The target is the Retrotransposon Copia-like N-terminal domain-containing protein from Daphnia.

Target sequence: MNSAHKDVSHIAKYDGANFSLWKLGLFVLLEQNDLIDVTTGVFTLPEQAGEEIDEDIEDGIEDWRRKDVRARGFILSTTELSQQRLLISCTTAHQMWRTLSAQHLEHAADNRLDVQARFYSY

Starting minibinder: NEELDQMIRLVEKLLEPVREMKEEIAENGGGSAEAAEEMAELDEAEEMLEDVLREVEEERRREAAAQ

Folding the sequences together gives this model.
Amino acid sequence: MNSAHKDVSHIAKYDGANFSLWKLGLFVLLEQNDLIDVTTGVFTLPEQAGEEIDEDIEDGIEDWRRKDVRARGFILSTTELSQQRLLISCTTAHQMWRTLSAQHLEHAADNRLDVQARFYSY
Amino acid sequence: NEELDQMIRLVEKLLEPVREMKEEIAENGGGSAEAAEEMAELDEAEEMLEDVLREVEEERRREAAAQ
């Protein structure tokens, strides 16, 4: 009934300042689609060992690839262009997630120090 | 401008594997419920990415008109 395409229209897009609200909406969608682990890096790309193709490993690679591309779609479609520009060189959903999370942590730390400085200088 | 062109290329490069996966499922699927579900998931991903592409292209046009 509800497609992922329709559901993303209900998510407040990430504009650089609403990380917590955006993450809440995004992670609900990722959980409903079983995409949390690929996005957080818990599910990593399986590797073929040796020269023979292992069918179970190949199935896992295909599963990972489908989930990764879907997760990248969710991230791109729920972010504003100003944040999408930070993701131009990313090749996996995990990398995209880490890029935005790291920027947010730096921004939050800067804001905390600025508030402390204003408070104590007063 | 140059960053918008790079973003367009990013989305187009992401659409390529989505379309390839859909072709592979269509060629190799036996009409199973699993293959149908995988196809639907890729259809949704493709639609999301095509909407992103359209939005970036619209912004490219807006910036060109403003210059």
């Amino acid at each position: 009934m509800n497609s992922a395409h329709k559901d993303v229209s209900h998510i407040a897009k990430y504009d650089g300042a609403n990380f917590s609200l955006w993450k809440l909406g995004l992670f609900v969608l990722l959980e409903q689609n079983d995409l949390i682990d690929v996005t957080t890096g818990v599910f990593t790309l399986p590797e073929q060992a040796g020269e023979e193709i292992d069918e179970d490993i190949e199935d896992g690679i295909e599963d990972w690839r489908r989930k990764d591309v879907r997760a990248r779609g969710f991230i791109l479609s729920t972010t504003e262009l100003s944040q999408q520009r930070l993701l131009i060189s990313c090749t996996t959903a995990h990398q995209m997630w880490r890029t935005l999370s790291a920027q947010h942590l730096e921004h939050a730390a800067d804001n905390r120090l600025d508030v402390q400085a204003r408070f104590y200088s007063y | 401008n140059e960053e918008l062109d790079q973003m367009i290329r990013l989305v187009e490069k992401l659409l390529e594997p989505v379309r390839e996966m859909k072709e592979e499922i269509a060629e190799n699927g036996g009409g199973s419920a699993e293959a149908a579900e995988e196809m639907a998931e890729l259809d949704e991903a493709e639609e999301m990415l095509e909407d992103v592409l359209r939005e970036v292209e619209e912004e490219r046009r807006r910036e060109a008109a403003a210059q």

Every structure and binding effect described here was computed rather than measured.

## Round 1: M21L

M21L, in the binder's first helix, was strongly disfavored by the calculation. Leucine lay against target Arg65 and Arg66, just as methionine had, and binder Pro17 gained contact with target Val69. These contacts do not explain so large a penalty. The starting sequence remained the best design so far.

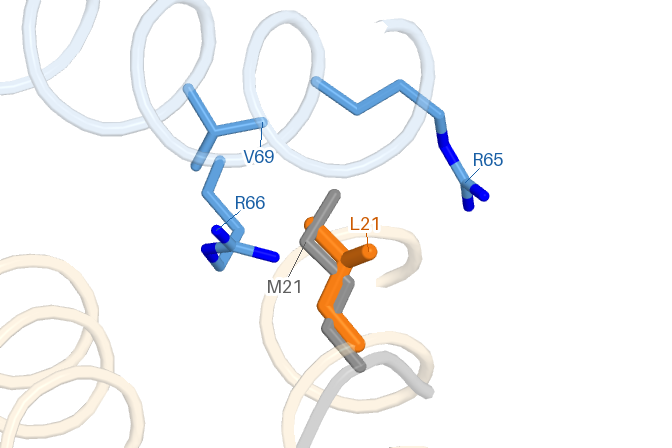
M21L beside target Arg65, Arg66 and Val69, with the old side chain gray, the new one orange and target residues blue. Only one of the repeated predictions is pictured each time, with dashes for its possible hydrogen bonds; a bond that most other predictions lack is treated as absent in the text.

## Round 2: M21Y

At the same position, M21Y was predicted to be deleterious, though less so than leucine. Tyrosine kept target Arg66 but lost Arg65, while binder Met7 picked up target Leu76. Methionine's flexible, unbranched chain may fit along the arginine stems better than either a branch or a ring, and it was retained.

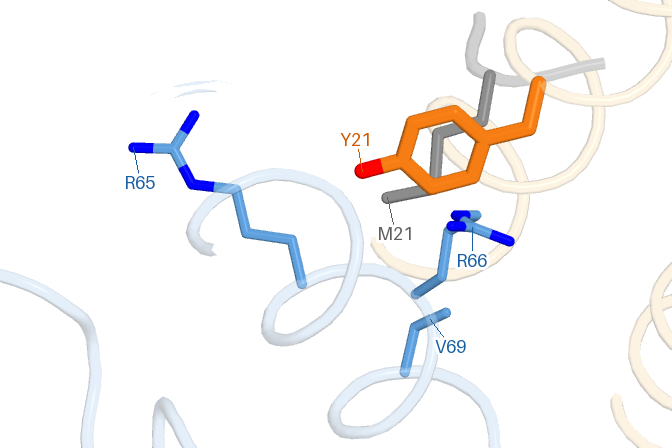
M21Y with target Arg65, Arg66 and Val69.

## Round 3: V56I

V56I, in the second helix, was predicted to be neutral. Both valine and the slightly larger isoleucine only grazed target Leu81 and Gln84, so the extra carbon apparently found little to cover. Binder Gln6 lost contact with target Ile88, and the replacement was not kept.

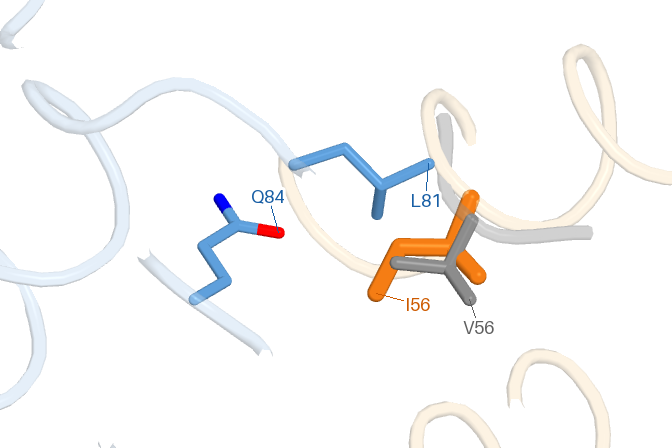
V56I near target Leu81 and Gln84.

## Round 4: E47T

The calculation neither favored nor disfavored E47T. Threonine rested against target His5 as glutamate had, and binder Met48 added a contact with target Ser77. A negative charge seemed unnecessary at this second-helix position, but with no gain, the binder kept Glu47.

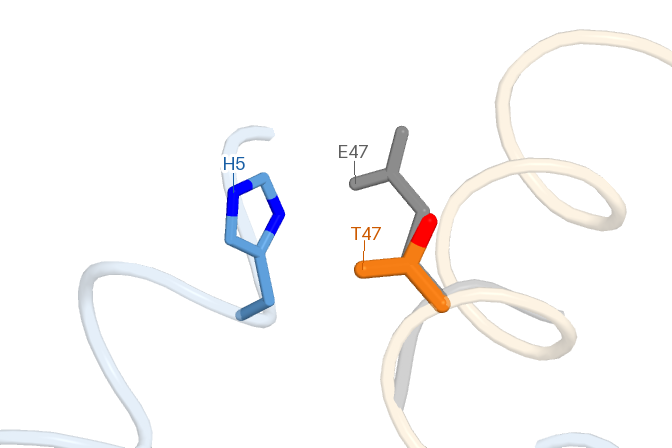
E47T next to target His5.

## Round 5: E3H

E3H, near the start of the first helix, came out neutral in the prediction. Binder Glu3 had both lain against target Arg85 and formed a salt bridge with it. Histidine preserved only the packing, suggesting that the charge pair was dispensable. The best design so far stayed the same.

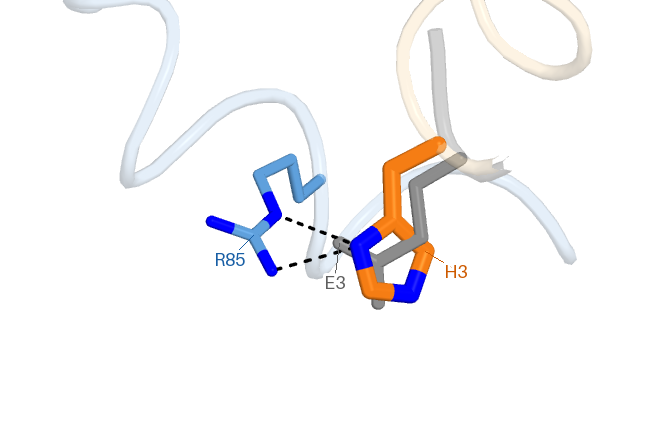
E3H alongside target Arg85.

## Round 6: L14I/M21Q/A45S

Together, L14I/M21Q/A45S were predicted to be highly deleterious. In the binder's first helix, Ile14 held target Arg72 but lost Val69, and Gln21 had no lasting contact in place of methionine's with target Arg65 and Arg66. In the second, Ser45 only brushed target Arg70, against which alanine had sat.

Binder Val18, Leu42 and Met48 also lost target Val69, Arg66 and Gly73, respectively, although binder Glu3 gained target Ile88. Adding polar groups to a closely packed patch may have loosened it, but no single replacement could be blamed. The set was dropped.

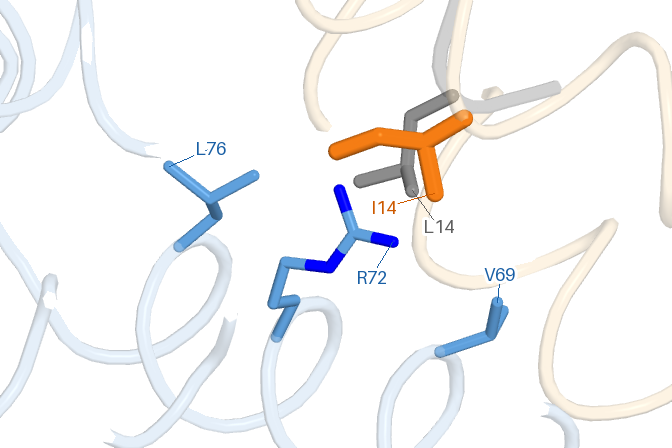
L14I with target Val69, Arg72 and Leu76.

## Round 7: E3L

The calculation disfavored E3L. Leucine stayed against target Arg85 without the salt bridge, but so had the neutral histidine replacement, so the lost bridge alone could not account for the result. This probably exposed end of the helix may prefer a polar side chain. Binder Glu3 stayed.

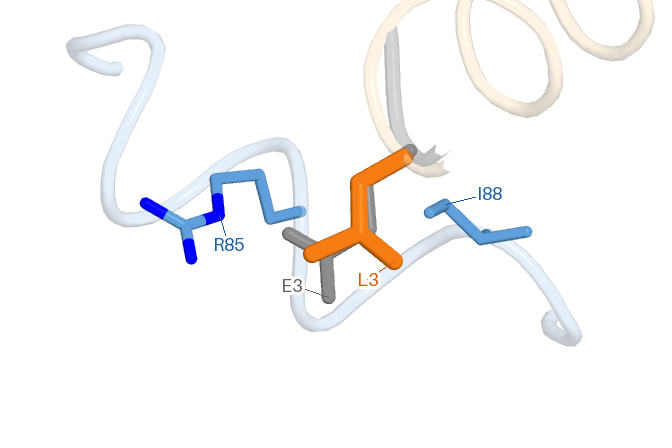
E3L near target Arg85 and Ile88.

## Round 8: E47A

E47A was predicted to make no real difference and was not carried forward. Alanine hardly reached target His5, which glutamate had lain against. Taken with the threonine result, this suggested that binder position 47 contributed little to the interface.

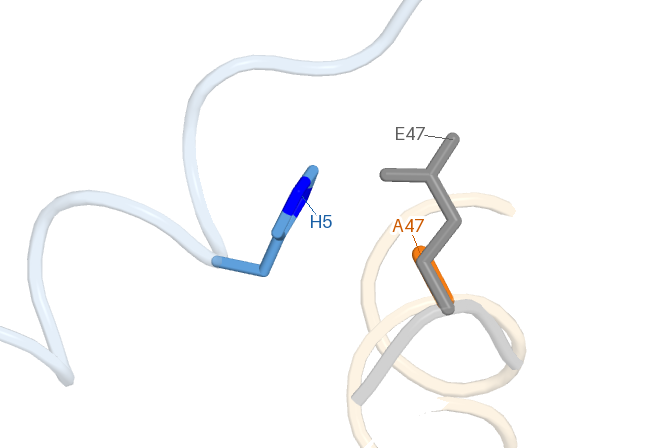
E47A beside target His5.

## Round 9: L42I

L42I, in the second helix, was predicted to be deleterious. Isoleucine still met target Arg66, but binder Glu38 lost its packing against that arginine. Binder Glu44 gained a hydrogen bond to the backbone of target His5, and binder Met48 reached target Ser77. Branching closer to the backbone may have spoiled the fit around the arginine, and leucine was retained.

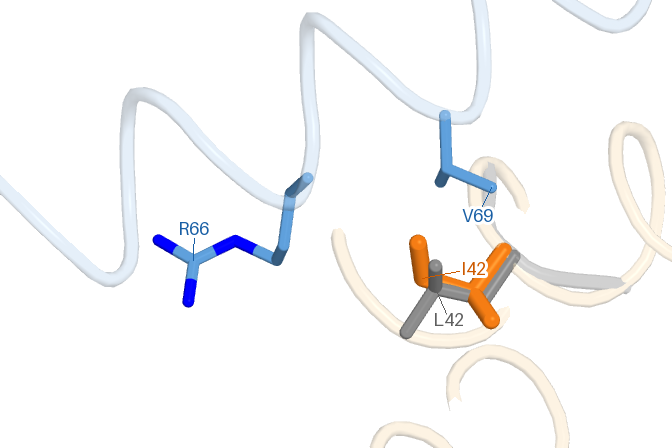
L42I with target Arg66 and Val69.

## Round 10: L42N

L42N was heavily disfavored by the calculation and discarded. Unlike leucine, asparagine made no persistent contact with target Arg66 or any other target residue. Binder Met21 lost target Arg65 and binder Ala45 lost target Arg70, while binder Met7 gained target Leu76. Position 42 appeared to need both leucine's shape and its hydrocarbon surface, which suits the nonpolar stem of an arginine.

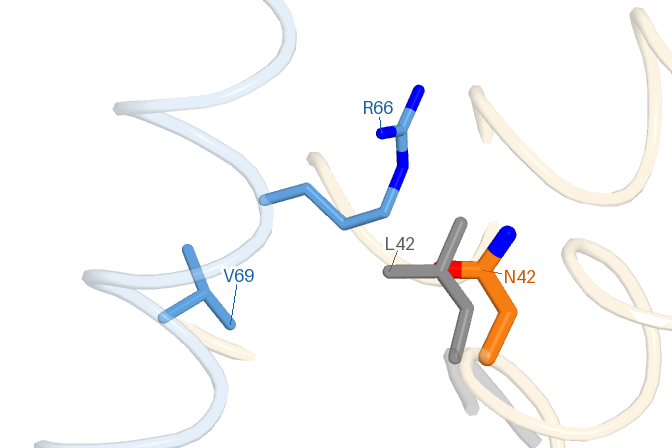
L42N with target Arg66 and Val69.

## Round 11: E44Y

For E44Y, the predicted effect was neutral. In the second helix, glutamate had only skimmed target Ser3 and Ala4. Tyrosine hydrogen-bonded to the backbone of target His5, Lys6 and Val8 and nestled against those residues and Phe74, while binder Met48 gained target Ser77. However, binder Glu38 and Leu42 both lost their packing with target Arg66, which may have canceled the gains. The replacement was left out.

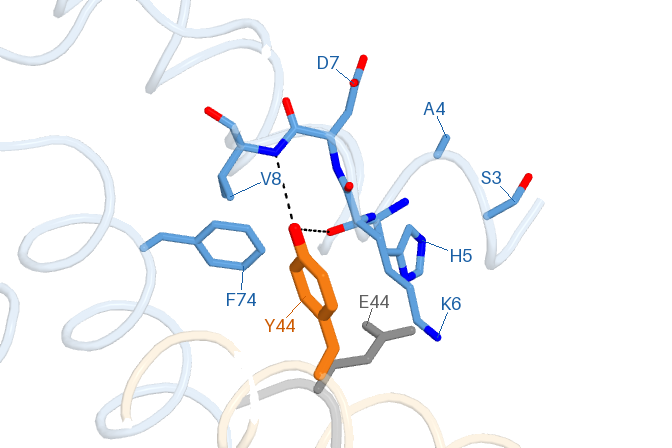
E44Y among target Ser3 through Val8 and Phe74.

## Round 12: V18F

V18F, in the first helix, was predicted to be very deleterious. Phenylalanine kept valine's contact with target Val69 and extended to Arg70. New contacts also joined binder Pro17 to target Val69 and binder Met48 to target Ser77, and binder Glu24 formed a salt bridge with target Arg66.

Meanwhile, binder Met21, Glu38 and Glu41 lost their packing with target Arg65, Arg66 and Arg70, respectively. The ring was probably too bulky and displaced its neighbors, so valine stayed.

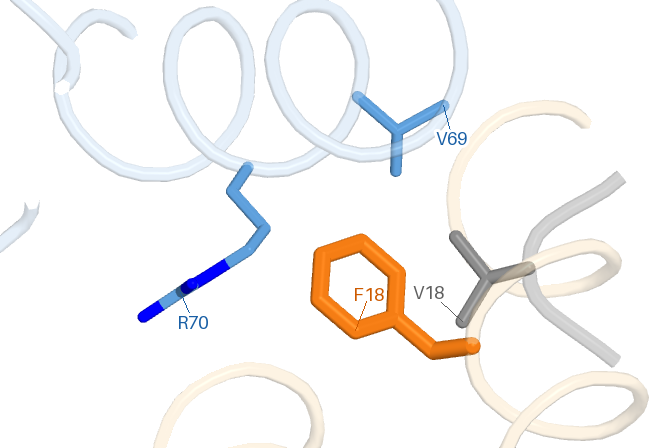
V18F against target Val69 and Arg70.

## Round 13: M7Y/E38W/E44L

The calculation strongly disfavored M7Y/E38W/E44L. In the first helix, binder Tyr7 spread from methionine's partner, target Gln84, onto Leu81, Arg85 and Ile88, while binder Gln6 lost that isoleucine. In the second, binder Trp38 lay against target Arg66 without glutamate's salt bridge, and binder Leu44 made only glancing contact with target His5 instead of Ser3 and Ala4. Removing acids from beside an arginine-rich surface was a plausible cost, but the effects could not be separated. None was kept.

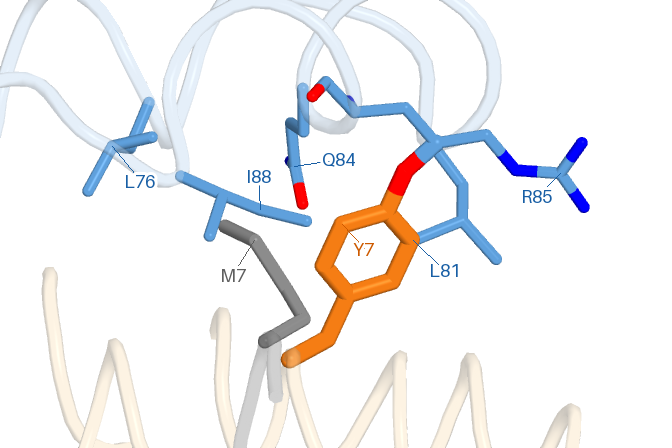
M7Y with target Leu76, Leu81, Gln84, Arg85 and Ile88.

## Round 14: E41W

E41W was predicted to be severely deleterious. Glutamate, in the second helix, had rested against target Arg70 and formed a salt bridge with it. With tryptophan, the binder could not be placed reliably on the target, so its new contacts were unknown. Lost charge, added bulk or both could have been responsible. The starting sequence was still the best design so far.

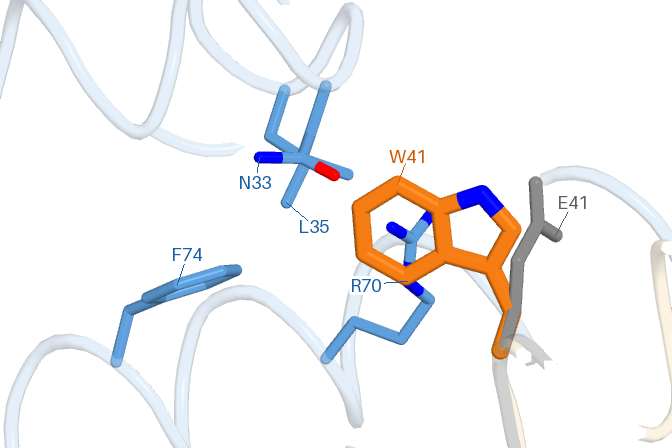
E41W, overlaid on the earlier design's pose, with target Asn33, Leu35, Arg70 and Phe74.

## Round 15: L10M

L10M, in the first helix, was favored by the calculation. Leucine had contacted target Ile88, whereas methionine reached both Ile88 and Leu76. Its longer, flexible chain probably covered this hydrophobic patch more fully. The variant became the best design so far.

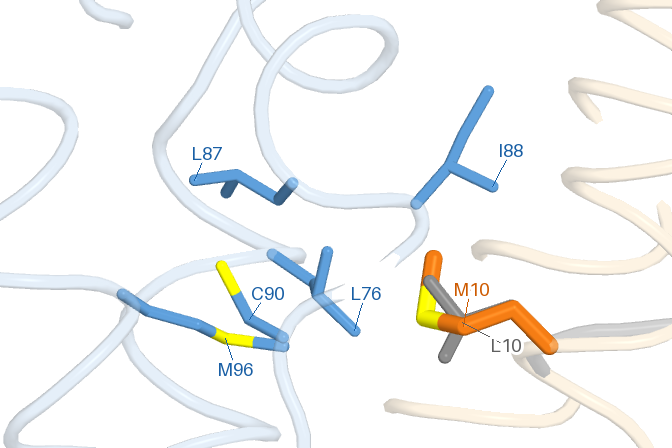
L10M with target Leu76, Leu87, Ile88, Cys90 and Met96.

## Round 16: L14I/M48I/E55Q

Added on top of L10M, L14I/M48I/E55Q was predicted to be beneficial. Binder Ile14 preserved leucine's contacts with target Val69 and Arg72, so isoleucine had not necessarily caused the trouble in round 6. In the second helix, binder Ile48 kept target His5, Gly73 and Phe74 but gave up Ser77, which methionine had reached in the L10M design. Binder Gln55 exchanged glutamate's salt bridge to target Lys13 for a hydrogen bond.

The contacts offered no clear reason for the gain, and no replacement could be credited individually. All three were carried forward in the best design so far.

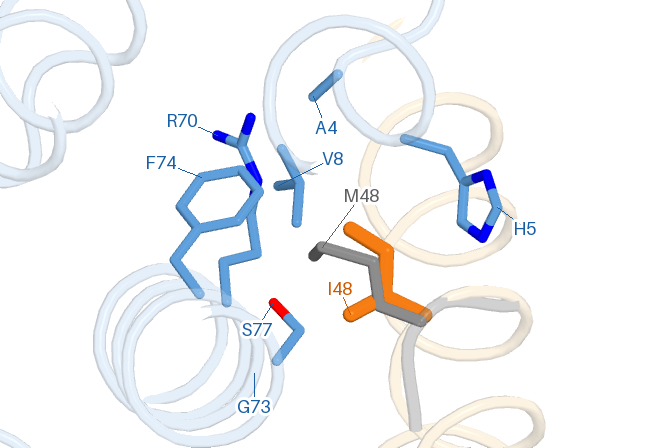
M48I with target Ala4, His5, Val8, Arg70, Gly73, Phe74 and Ser77.

## Round 17: N28R

N28R was neutral according to the calculation. Asparagine, in the first helix, had made no consistent target contact. Arginine formed a salt bridge with target Glu62, and binder Glu41 gained one with target Arg66. Competition from water may have left these charge pairs with little net value. The replacement was not adopted.

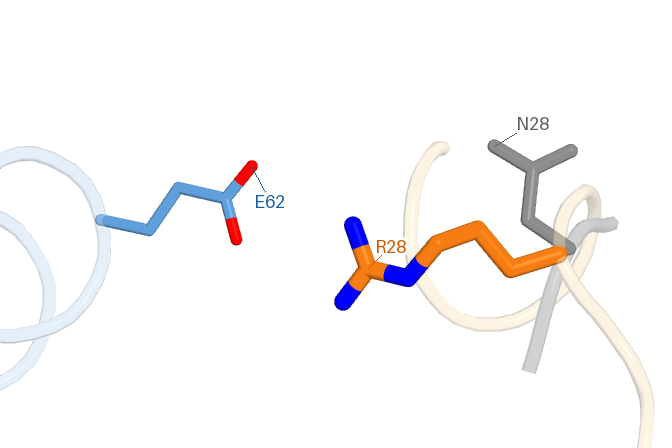
N28R with target Glu62.

## The resulting design

The best design overall came from round 16 and carried L10M/L14I/M48I/E55Q. It was favored over the start, and its interface was predicted with confidence.

Final sequence: NEELDQMIRMVEKILEPVREMKEEIAENGGGSAEAAEEMAELDEAEEILEDVLRQVEEERRREAAAQ

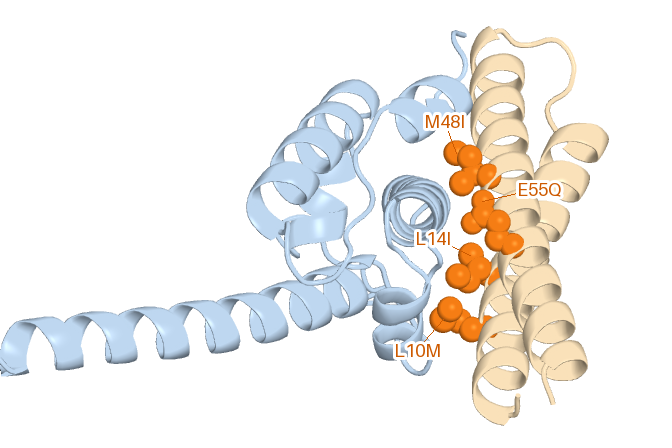
The final complex, with the target pale blue, the binder pale orange and side chains that differ from the start as orange spheres.

The predictions favored close-fitting nonpolar side chains along both binder helices. In the first, that meant methionine at position 10 to span target Leu76 and Ile88, a small valine at 18 against target Val69, and methionine at 21 along target Arg65 and Arg66. In the second, Leu42 was preferred beside target Arg66. The final model also placed binder Met7 across target Leu81, Gln84, Arg85 and Ile88, and binder Ala45, Leu49 and Val52 against target Arg70, Gly73 and Leu76/Ser77, respectively. Binder Ile14, Ile48 and Gln55 were supported only as a set.

Among the charged positions, the predictions favored keeping binder Glu41 opposite target Arg70 and, less certainly, binder Glu38 opposite target Arg66. Binder position 3 accepted either polar residue tested, and positions 28, 44, 47 and 56 tolerated their single replacements without benefit.

The changes to avoid, by these calculations, were large rings at binder positions 18, 21 and 41, leucine at 3 or 21, and isoleucine or asparagine at 42. Extra contacts did not bring a predicted gain when the packing around target Arg65, Arg66 and Arg70 was disturbed.